Biochemist: The target is MESH1, a guanosine-3',5'-bis(diphosphate) 3'-pyrophosphohydrolase, and the design is an 89-residue minibinder.

Target: MFIITSIFLSTGVARILTAEGGISDPIVLQAALLHDTVEDTETSFEELEKEFGKAVCDIVAEVTDDKSLPKMERKRLQIEHAPHKSREAKLVKLADKLYNLRDLEKCTPQGWTETRVQEYFQWASQVVKGLRNTNENLEKELDKLFNKRNIIVES

Starting design: SIEEKQKKILEMMEVAHKAKKAGNTLENPIEFIDRLEELLELVADLVDAVKDEEIAEKLQKEFKKAYLEILRGETGKGLMKKFFKEYLN

This is the structural model for those sequences.
Amino acid sequence: MFIITSIFLSTGVARILTAEGGISDPIVLQAALLHDTVEDTETSFEELEKEFGKAVCDIVAEVTDDKSLPKMERKRLQIEHAPHKSREAKLVKLADKLYNLRDLEKCTPQGWTETRVQEYFQWASQVVKGLRNTNENLEKELDKLFNKRNIIVES
Amino acid sequence: SIEEKQKKILEMMEVAHKAKKAGNTLENPIEFIDRLEELLELVADLVDAVKDEEIAEKLQKEFKKAYLEILRGETGKGLMKKFFKEYLN
């Protein structure tokens, strides 16, 4: 079921960008709709560039983790790289975090403890710290989730 | 039932057509996303209804192809044609 799950996530992220973020930029929206298709499937960046153009492909590349690295290293790099991403990539990442955190609130993953859920929220708040000043509405929605979990949000 | 499955396929074809129309301009991105989400839910229901895991995986791969076609402004006809001919008989 990974293909369907990836597409649900991608369309949910695009929904957040449009309905809550007020984003209508076709390049940003296409990148959001595609962003999880490479990470979870056999679609290559070469195919994406050929089919959708370099602008879309570059954004997808910015928001795709290097799966050859250990999980903890990938998470650390998201924090480190967040402030240096393009505005377009920051928009997609804000919506992605909002989608994932809302999903985590609705349904705890199998095998996750409350401590692990709280740690995920804390990690996400550190990534979002590097994405600030990008989209007020999305950042406000994320802050509601962080505040609900007593995570200190610094401006 | 076969009749329910045939009705669902026709519904999927109609939604995919509406998604293509909305997606060609992206001037109405909310409408485009509405149609994509509607299509995705119909496909997910169909995949869950198929008991054979190998067939379910094949359907998901074909849907991904159709999804990419729709994002490129194409009809996504491959999914509906293949599903109608191969998996409902």
């Amino acid at each position: 079921m990974f293909i369907i799950t990836s597409i649900f996530l991608s369309t949910g992220v695009a929904r957040i960008l449009t309905a809550e973020g007020g984003i209508s930029d076709p390049i940003v929206l296409q990148a959001a709709l595609l962003h999880d298709t490479v990470e979870d499937t056999e679609t290559s960046f070469e195919e994406l560039e050929k089919e959708f153009g370099k602008a879309v492909c570059d954004i997808v590349a910015e928001v795709t983790d290097d799966k050859s690295l250990p999980k903890m290293e990938r998470k650390r790099l998201q924090i480190e790289h967040a402030p240096h991403k393009s505005r377009e990539a920051k928009l997609v990442k804000l919506a992605d975090k909002l989608y994932n955190l809302r999903d985590l609130e609705k349904c705890t993953p199998q095998g996750w403890t409350e401590t692990r859920v709280q740690e995920y929220f804390q990690w996400a708040s550190q990534v979002v710290k590097g994405l600030r000043n990008t989209n007020e509405n999305l950042e406000k929605e994320l802050d509601k989730l962080f505040n609900k979990r007593n995570i200190i949000v610094e401006s | 039932s076969i009749e329910e499955k045939q009705k669902k396929i026709l519904e999927m074809m109609e939604v995919a057509h509406k998604a293509k129309k909305a997606g060609n301009t992206l001037e109405n991105p909310i409408e485009f996303i509405d149609r994509l989400e509607e299509l995705l839910e119909l496909v997910a229901d169909l995949v869950d209804a198929v008991k054979d895991e190998e067939i379910a995986e094949k359907l998901q791969k074909e849907f991904k192809k159709a999804y990419l076609e729709i994002l490129r402004g194409e009809t996504g006809k491959g999914l509906m044609k293949k599903f109608f001919k191969e998996y409902l008989n």

What is the site like?

Structural biologist: It is mostly helical. The binder's second and third helices cover the target's hydrophobic Ile4, Ile7, Phe8 and Leu33, with charged Arg15 and Glu51 nearby. All structures and binding outcomes here are computed, not measured.

Biochemist: Each trial alters the template, meaning the best binder so far. What does tyrosine in place of Leu36, in the second helix, do?

Structural biologist: It ranks worse. Leucine rests against the target's Leu33, whereas tyrosine meets Ile7 instead. The bulky ring probably fits that space less well.

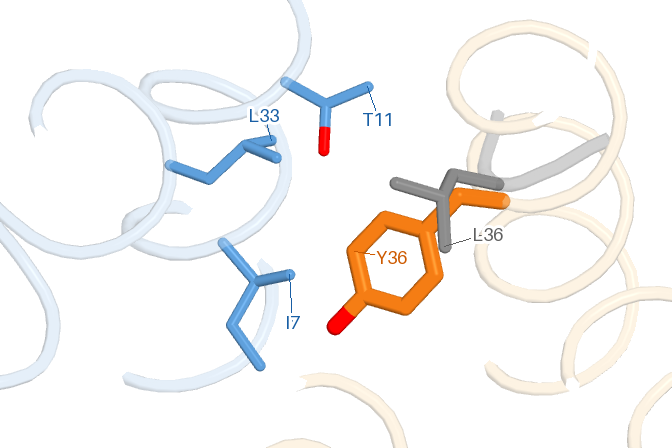
Tyrosine (orange) in place of the binder's Leu36 (gray), with target residues Ile7, Thr11 and Leu33 in blue. The close-ups each come from a single predicted structure, whose polar contacts are dashed; some don't hold up in repeat predictions, and the text doesn't count them.

Biochemist: And valine in place of Gln60, in the third helix?

Structural biologist: Predicted affinity falls sharply. Valine still touches the target's Ile3 and Ile4, but loses Met1 and the hydrogen bond to Ile4's backbone. Some of the binder's second-helix contacts also disappear, so the cost may extend beyond this position.

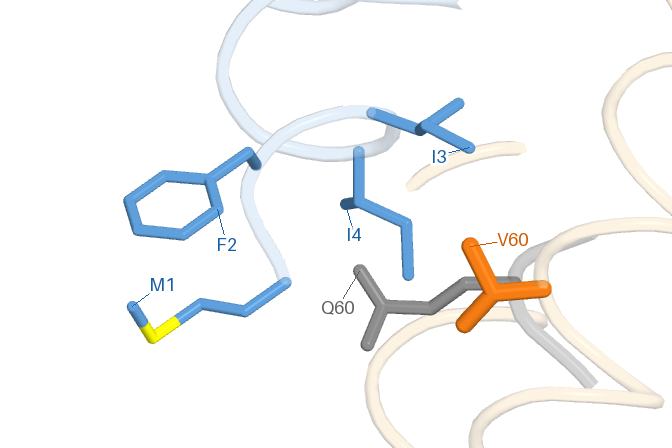
Valine in place of Gln60, beside the target's Met1, Ile3 and Ile4.

Biochemist: What about tyrosine in place of Ile30, in the second helix, with methionine in place of Leu68, in the third?

Structural biologist: The pair ranks worse. Both original residues only graze the target. Tyrosine contacts its Thr18 and Ala19, hydrogen-bonding to Thr18's backbone, and methionine meets its Leu34. These fuller contacts don't explain the decline, and neither substitution can be singled out.

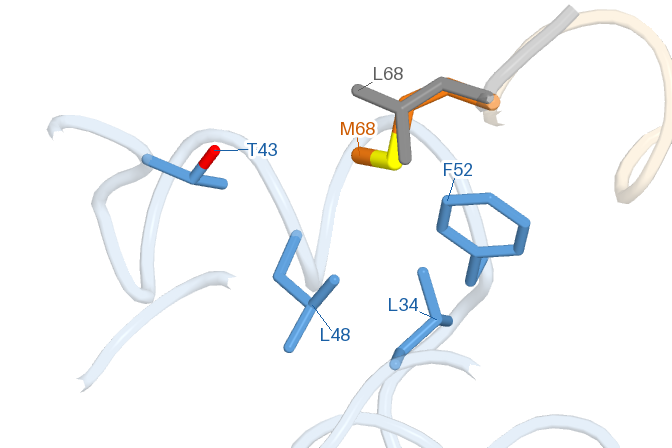
Methionine in place of Leu68, with the target's Leu34 and Phe52.

Biochemist: Alanine in place of Tyr67, in the third helix?

Structural biologist: Predicted affinity decreases greatly. Tyrosine lies against the target's Ile7 and Thr11 and hydrogen-bonds to the backbone of Leu33. With alanine, the binder cannot be placed reliably, suggesting that tyrosine serves as an anchor.

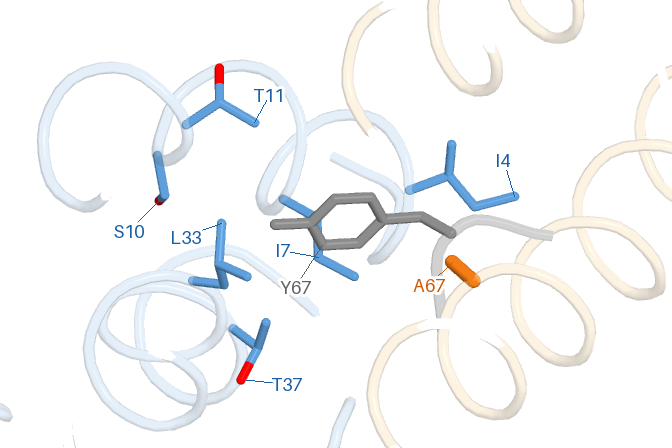
Alanine in place of Tyr67, with the target's Ile7, Thr11 and Leu33.

Biochemist: How does isoleucine in place of Leu68 fare?

Structural biologist: It ranks about the same. Leucine brushes the target's Leu34 and Phe52, while isoleucine settles against Phe52 without evident benefit.

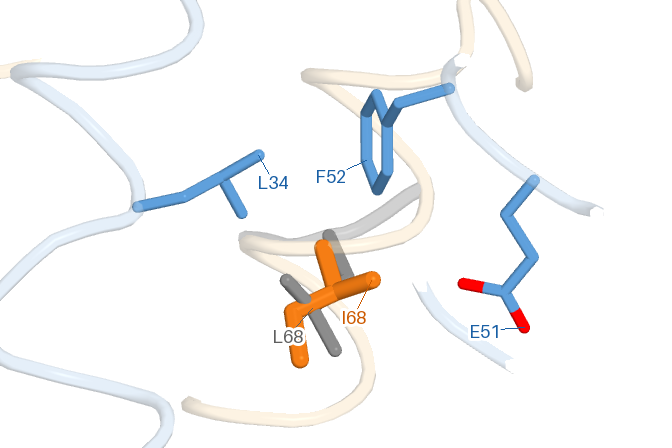
Isoleucine in place of Leu68, near the target's Leu34, Glu51 and Phe52.

Biochemist: What happens with lysine in place of Gln60 and tyrosine in place of Arg72, both in the third helix?

Structural biologist: That ranks far worse, so the starting design remains the template. Lysine touches only the target's Ile4, without the backbone hydrogen bond. Tyrosine gives up arginine's salt bridge to the target's Glu51 and its contact with Phe52, merely skimming Thr43. The binder's Tyr67 also loses its hydrogen bond. These polar losses may explain the drop, but either substitution, or both, could be responsible.

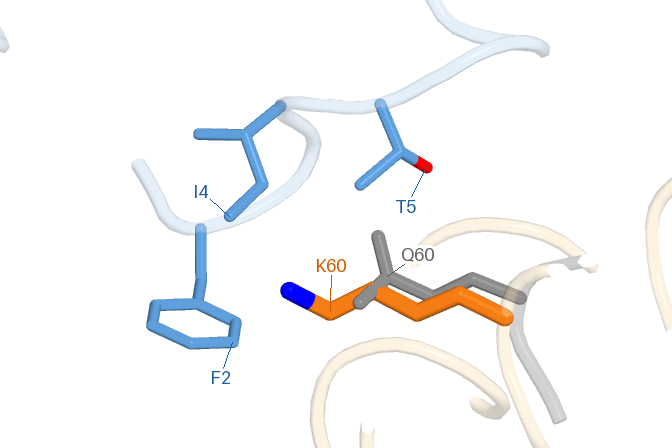
Lysine in place of Gln60, with the old binder overlaid on the new pose, near the target's Phe2, Ile4 and Thr5.

Biochemist: And isoleucine in place of Lys64, on the same helix?

Structural biologist: Predicted affinity rises, and this becomes the template. Lysine's hydrogen bonds to the target's Thr41 and Thr43 go, but isoleucine keeps contact with Ile3 and Thr41 and adds Ile7. A hydrophobic side chain seems to suit those nonpolar isoleucines, though packing also shifts along the binder's second helix.

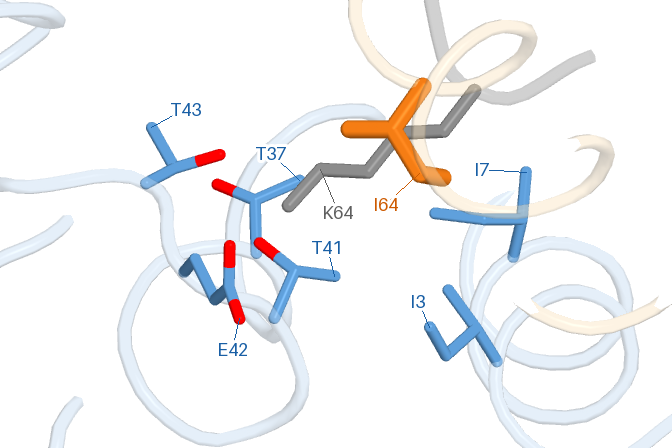
Isoleucine in place of Lys64, with the target's Ile3, Ile7, Thr41 and Thr43.

Biochemist: What does arginine in place of Glu27 do, early in the second helix?

Structural biologist: Predicted affinity is essentially unchanged. Neither residue touches the target consistently, which may be why reversing the charge matters so little.

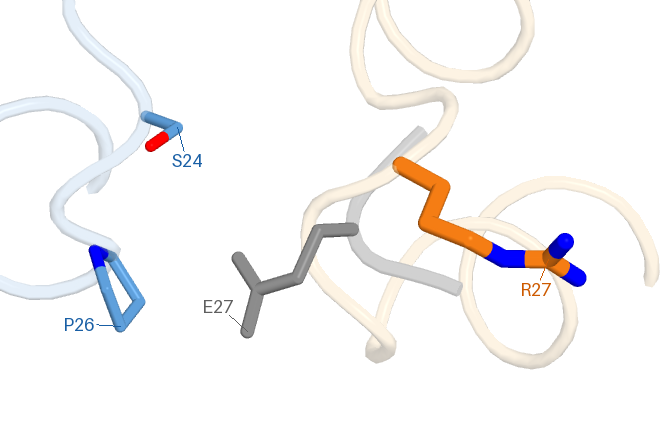
Arginine in place of Glu27, with the target's Ser24 and Pro26.

Biochemist: Farther along that helix, leucine in place of Ala44?

Structural biologist: It ranks level with the template. There, alanine touches the target's Met1, while leucine reaches Phe2 and Ile4. The binder's Gln60 loses contact with the target's Ile3, so the extra bulk may just trade one contact for another.

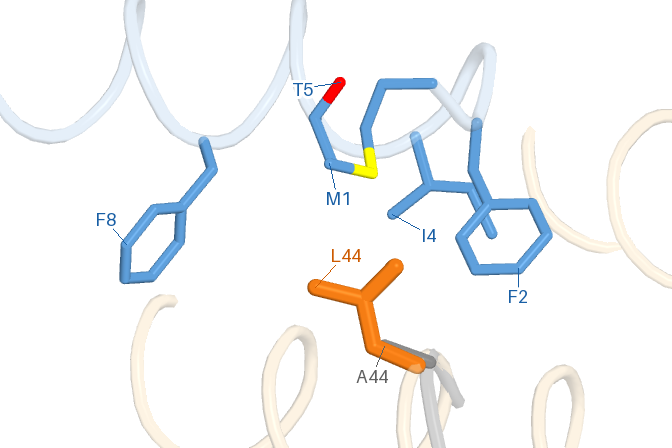
Leucine in place of Ala44, near the target's Met1, Phe2 and Ile4.

Biochemist: And aspartate in place of Glu41, a turn earlier?

Structural biologist: Predicted affinity holds steady, and the template keeps its glutamate. Both acids lie against the target's Phe8, so the longer reach seems unnecessary.

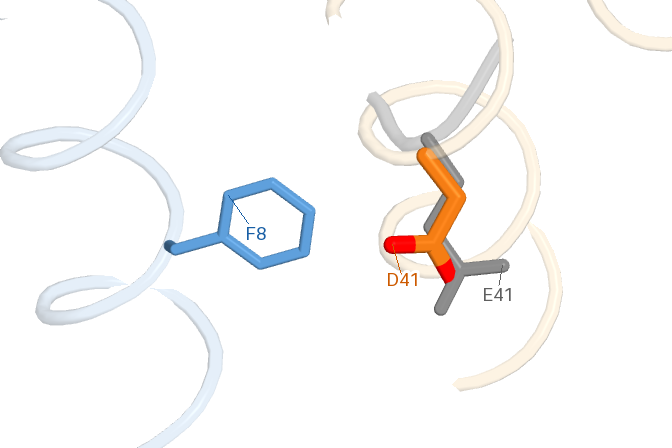
Aspartate in place of Glu41, beside the target's Phe8.

Biochemist: How about glutamine in place of Glu37, also in the second helix?

Structural biologist: It ranks better and joins Ile64 in the template. Glutamate's salt bridge to the target's Arg15 disappears, but glutamine retains the packing and hydrogen bond with Thr11 and adds contact with Phe8. A neutral amide is generally cheaper to bury than a charge, which may help beside that aromatic ring. The binder's Leu40 also gains contact with the target's Ile4, although the binder's Gln60 loses its hydrogen bond to that residue.

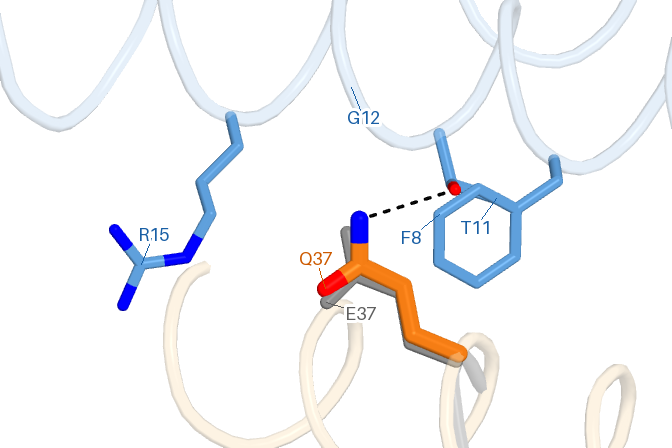
Glutamine in place of Glu37, with the target's Phe8, Thr11 and Arg15.

Biochemist: Then what about asparagine in place of that Gln37?

Structural biologist: Predicted affinity decreases, so glutamine stays. Asparagine still touches the target's Phe8 and hydrogen-bonds to Thr11, but no longer nestles against the threonine. The binder's Leu40 also loses the target's Ile4. Being one carbon shorter, this amide probably fills the space less well.

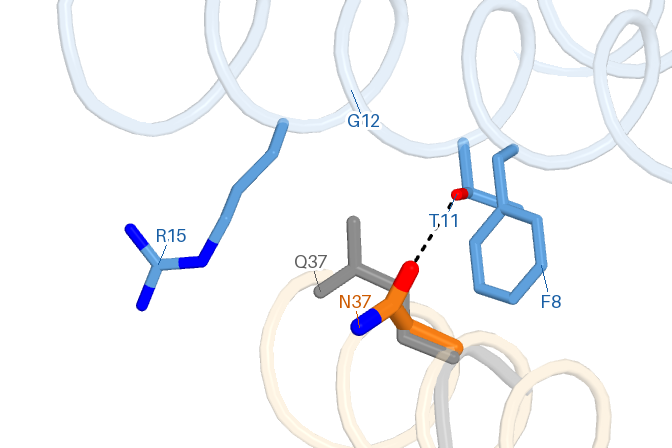
Asparagine in place of Gln37, with the target's Phe8, Thr11 and Arg15.

Biochemist: Methionine in place of Ile33, on the same helix?

Structural biologist: This one ranks worse. Both residues contact the target's Ala14 and Arg15, but methionine exchanges Thr11 for Leu29. Compact, branched isoleucine may fit here better than a flexible chain.

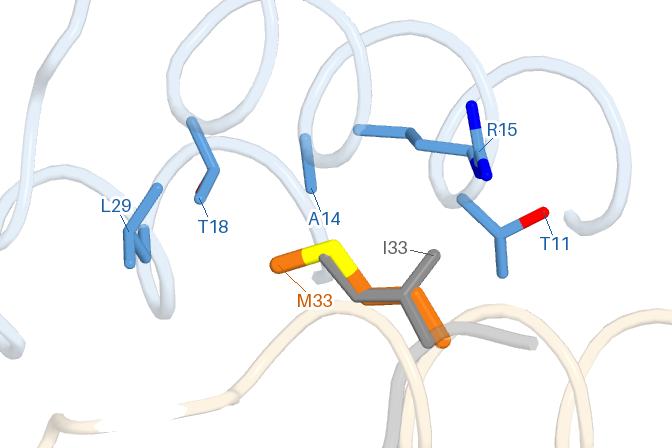
Methionine in place of Ile33, among the target's Thr11, Ala14, Arg15 and Leu29.

Biochemist: Back in the third helix, what does lysine in place of Arg72 give?

Structural biologist: Much the same predicted affinity. Lysine preserves the salt bridge to the target's Glu51 and the contact with Phe52, suggesting that either long, positive side chain will serve. The template retains arginine.

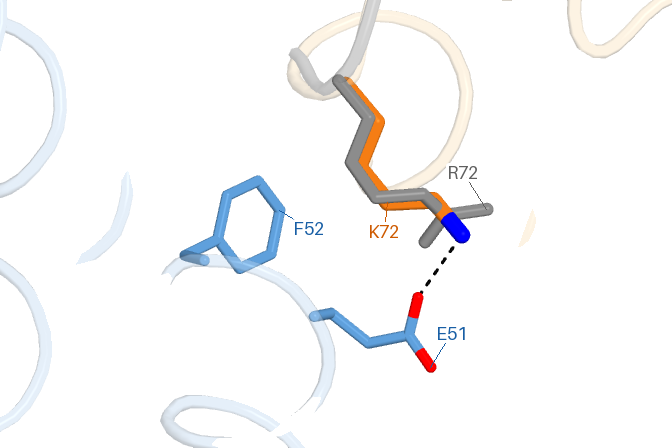
Lysine in place of Arg72, beside the target's Glu51 and Phe52.

Biochemist: And lysine in place of Leu26, near the start of the second helix?

Structural biologist: The two rank alike, and leucine stays. In this template leucine has no lasting contact with the target, and lysine finds none either.

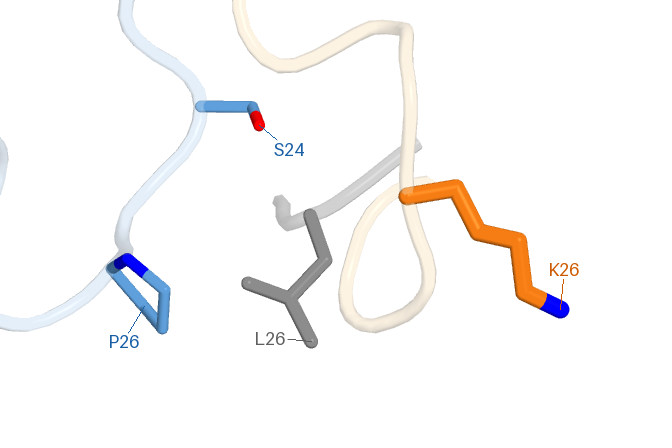
Lysine in place of Leu26, with the target's Ser24 and Pro26.

Biochemist: What about glutamine in place of Pro29 together with phenylalanine in place of Leu40, both on that helix?

Structural biologist: Predicted affinity increases, and both enter the template. Proline touches the target's Thr18 and Leu29; glutamine keeps Leu29 and trades Thr18 for Ser24, making a hydrogen bond to its backbone that proline's ring cannot offer. Phenylalanine keeps leucine's contacts with the target's Ile4, Ile7 and Phe8 and adds Thr11. The binder's Asn24 and Leu26 also gain contacts, while its Leu36, Gln60 and Lys61 lose some. The new hydrogen bond or the broader hydrophobic cover could help, but this trial cannot separate them.

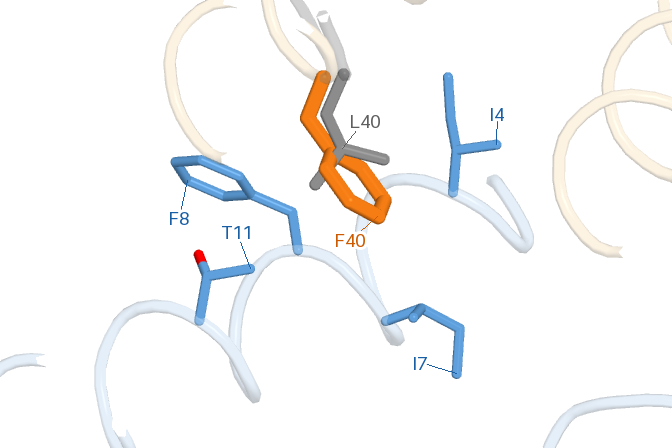
Phenylalanine in place of Leu40, with the target's Ile4, Ile7, Phe8 and Thr11.

Biochemist: And serine in place of Asp34, between those two positions?

Structural biologist: Predicted affinity hardly moves, so aspartate stays. Its salt bridge to the target's Arg15 becomes a hydrogen bond from serine, and the binder's Gln37 also bonds to that arginine. Those neutral partners may make up for the lost charge.

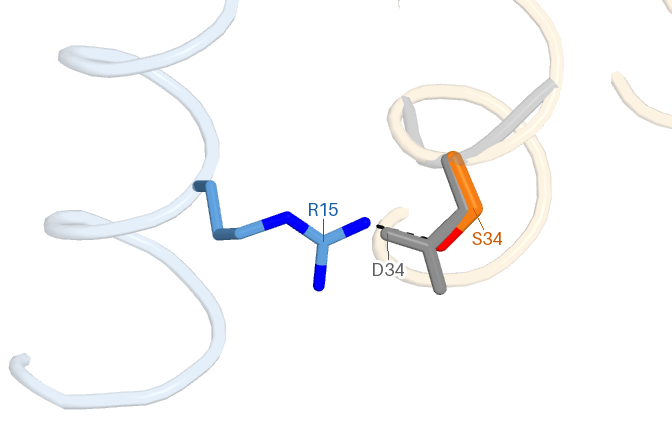
Serine in place of Asp34, beside the target's Arg15.

Biochemist: Which design comes out best overall?

Structural biologist: The one carrying Gln29, Gln37, Phe40 and Ile64. It ranks far better than the start, and its interface is predicted with confidence.

Final design: SIEEKQKKILEMMEVAHKAKKAGNTLENQIEFIDRLQELFELVADLVDAVKDEEIAEKLQKEFIKAYLEILRGETGKGLMKKFFKEYLN

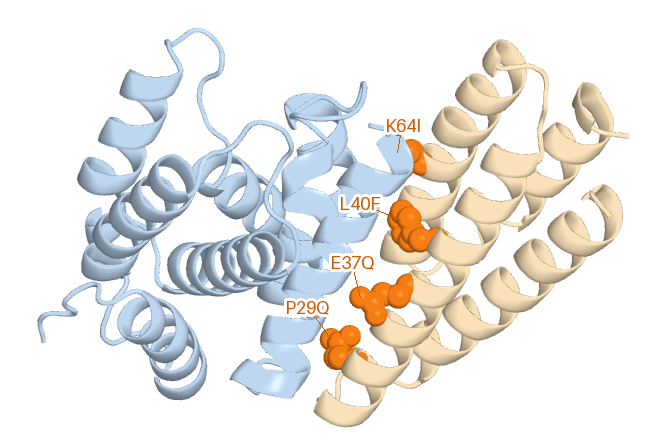
The whole final complex, with the target in pale blue, the binder in pale orange and the side chains that differ from the start as orange spheres.

Biochemist: So what does this target want from a binder?

Structural biologist: The predictions favor hydrophobic cover from two helices: isoleucine at binder position 64 against the target's Ile3 and Ile7, isoleucine at 33 against its Thr11 and Ala14, and leucine at 36 against its Leu33. The binder's Tyr67 appears central, combining packing with a backbone hydrogen bond. Phenylalanine at 40 and glutamine at 29 are favored as a pair.

Among polar residues, they favor glutamine at 37, neutral and long enough to lie against the target's Phe8 and Thr11, glutamine at 60 near its first residues, and arginine or lysine at 72 facing its Glu51. Aspartate or serine at 34 can partner its Arg15, and binder positions 26, 27, 41 and 44 tolerate the substitutions tried.

They disfavor alanine at 67 and valine at 60 strongly, as they do lysine at 60 paired with tyrosine at 72. Tyrosine at 36, methionine at 33, asparagine at 37 and the pairing of tyrosine at 30 with methionine at 68 also lower predicted affinity, so neither a similar side chain nor an added contact guarantees a better fit.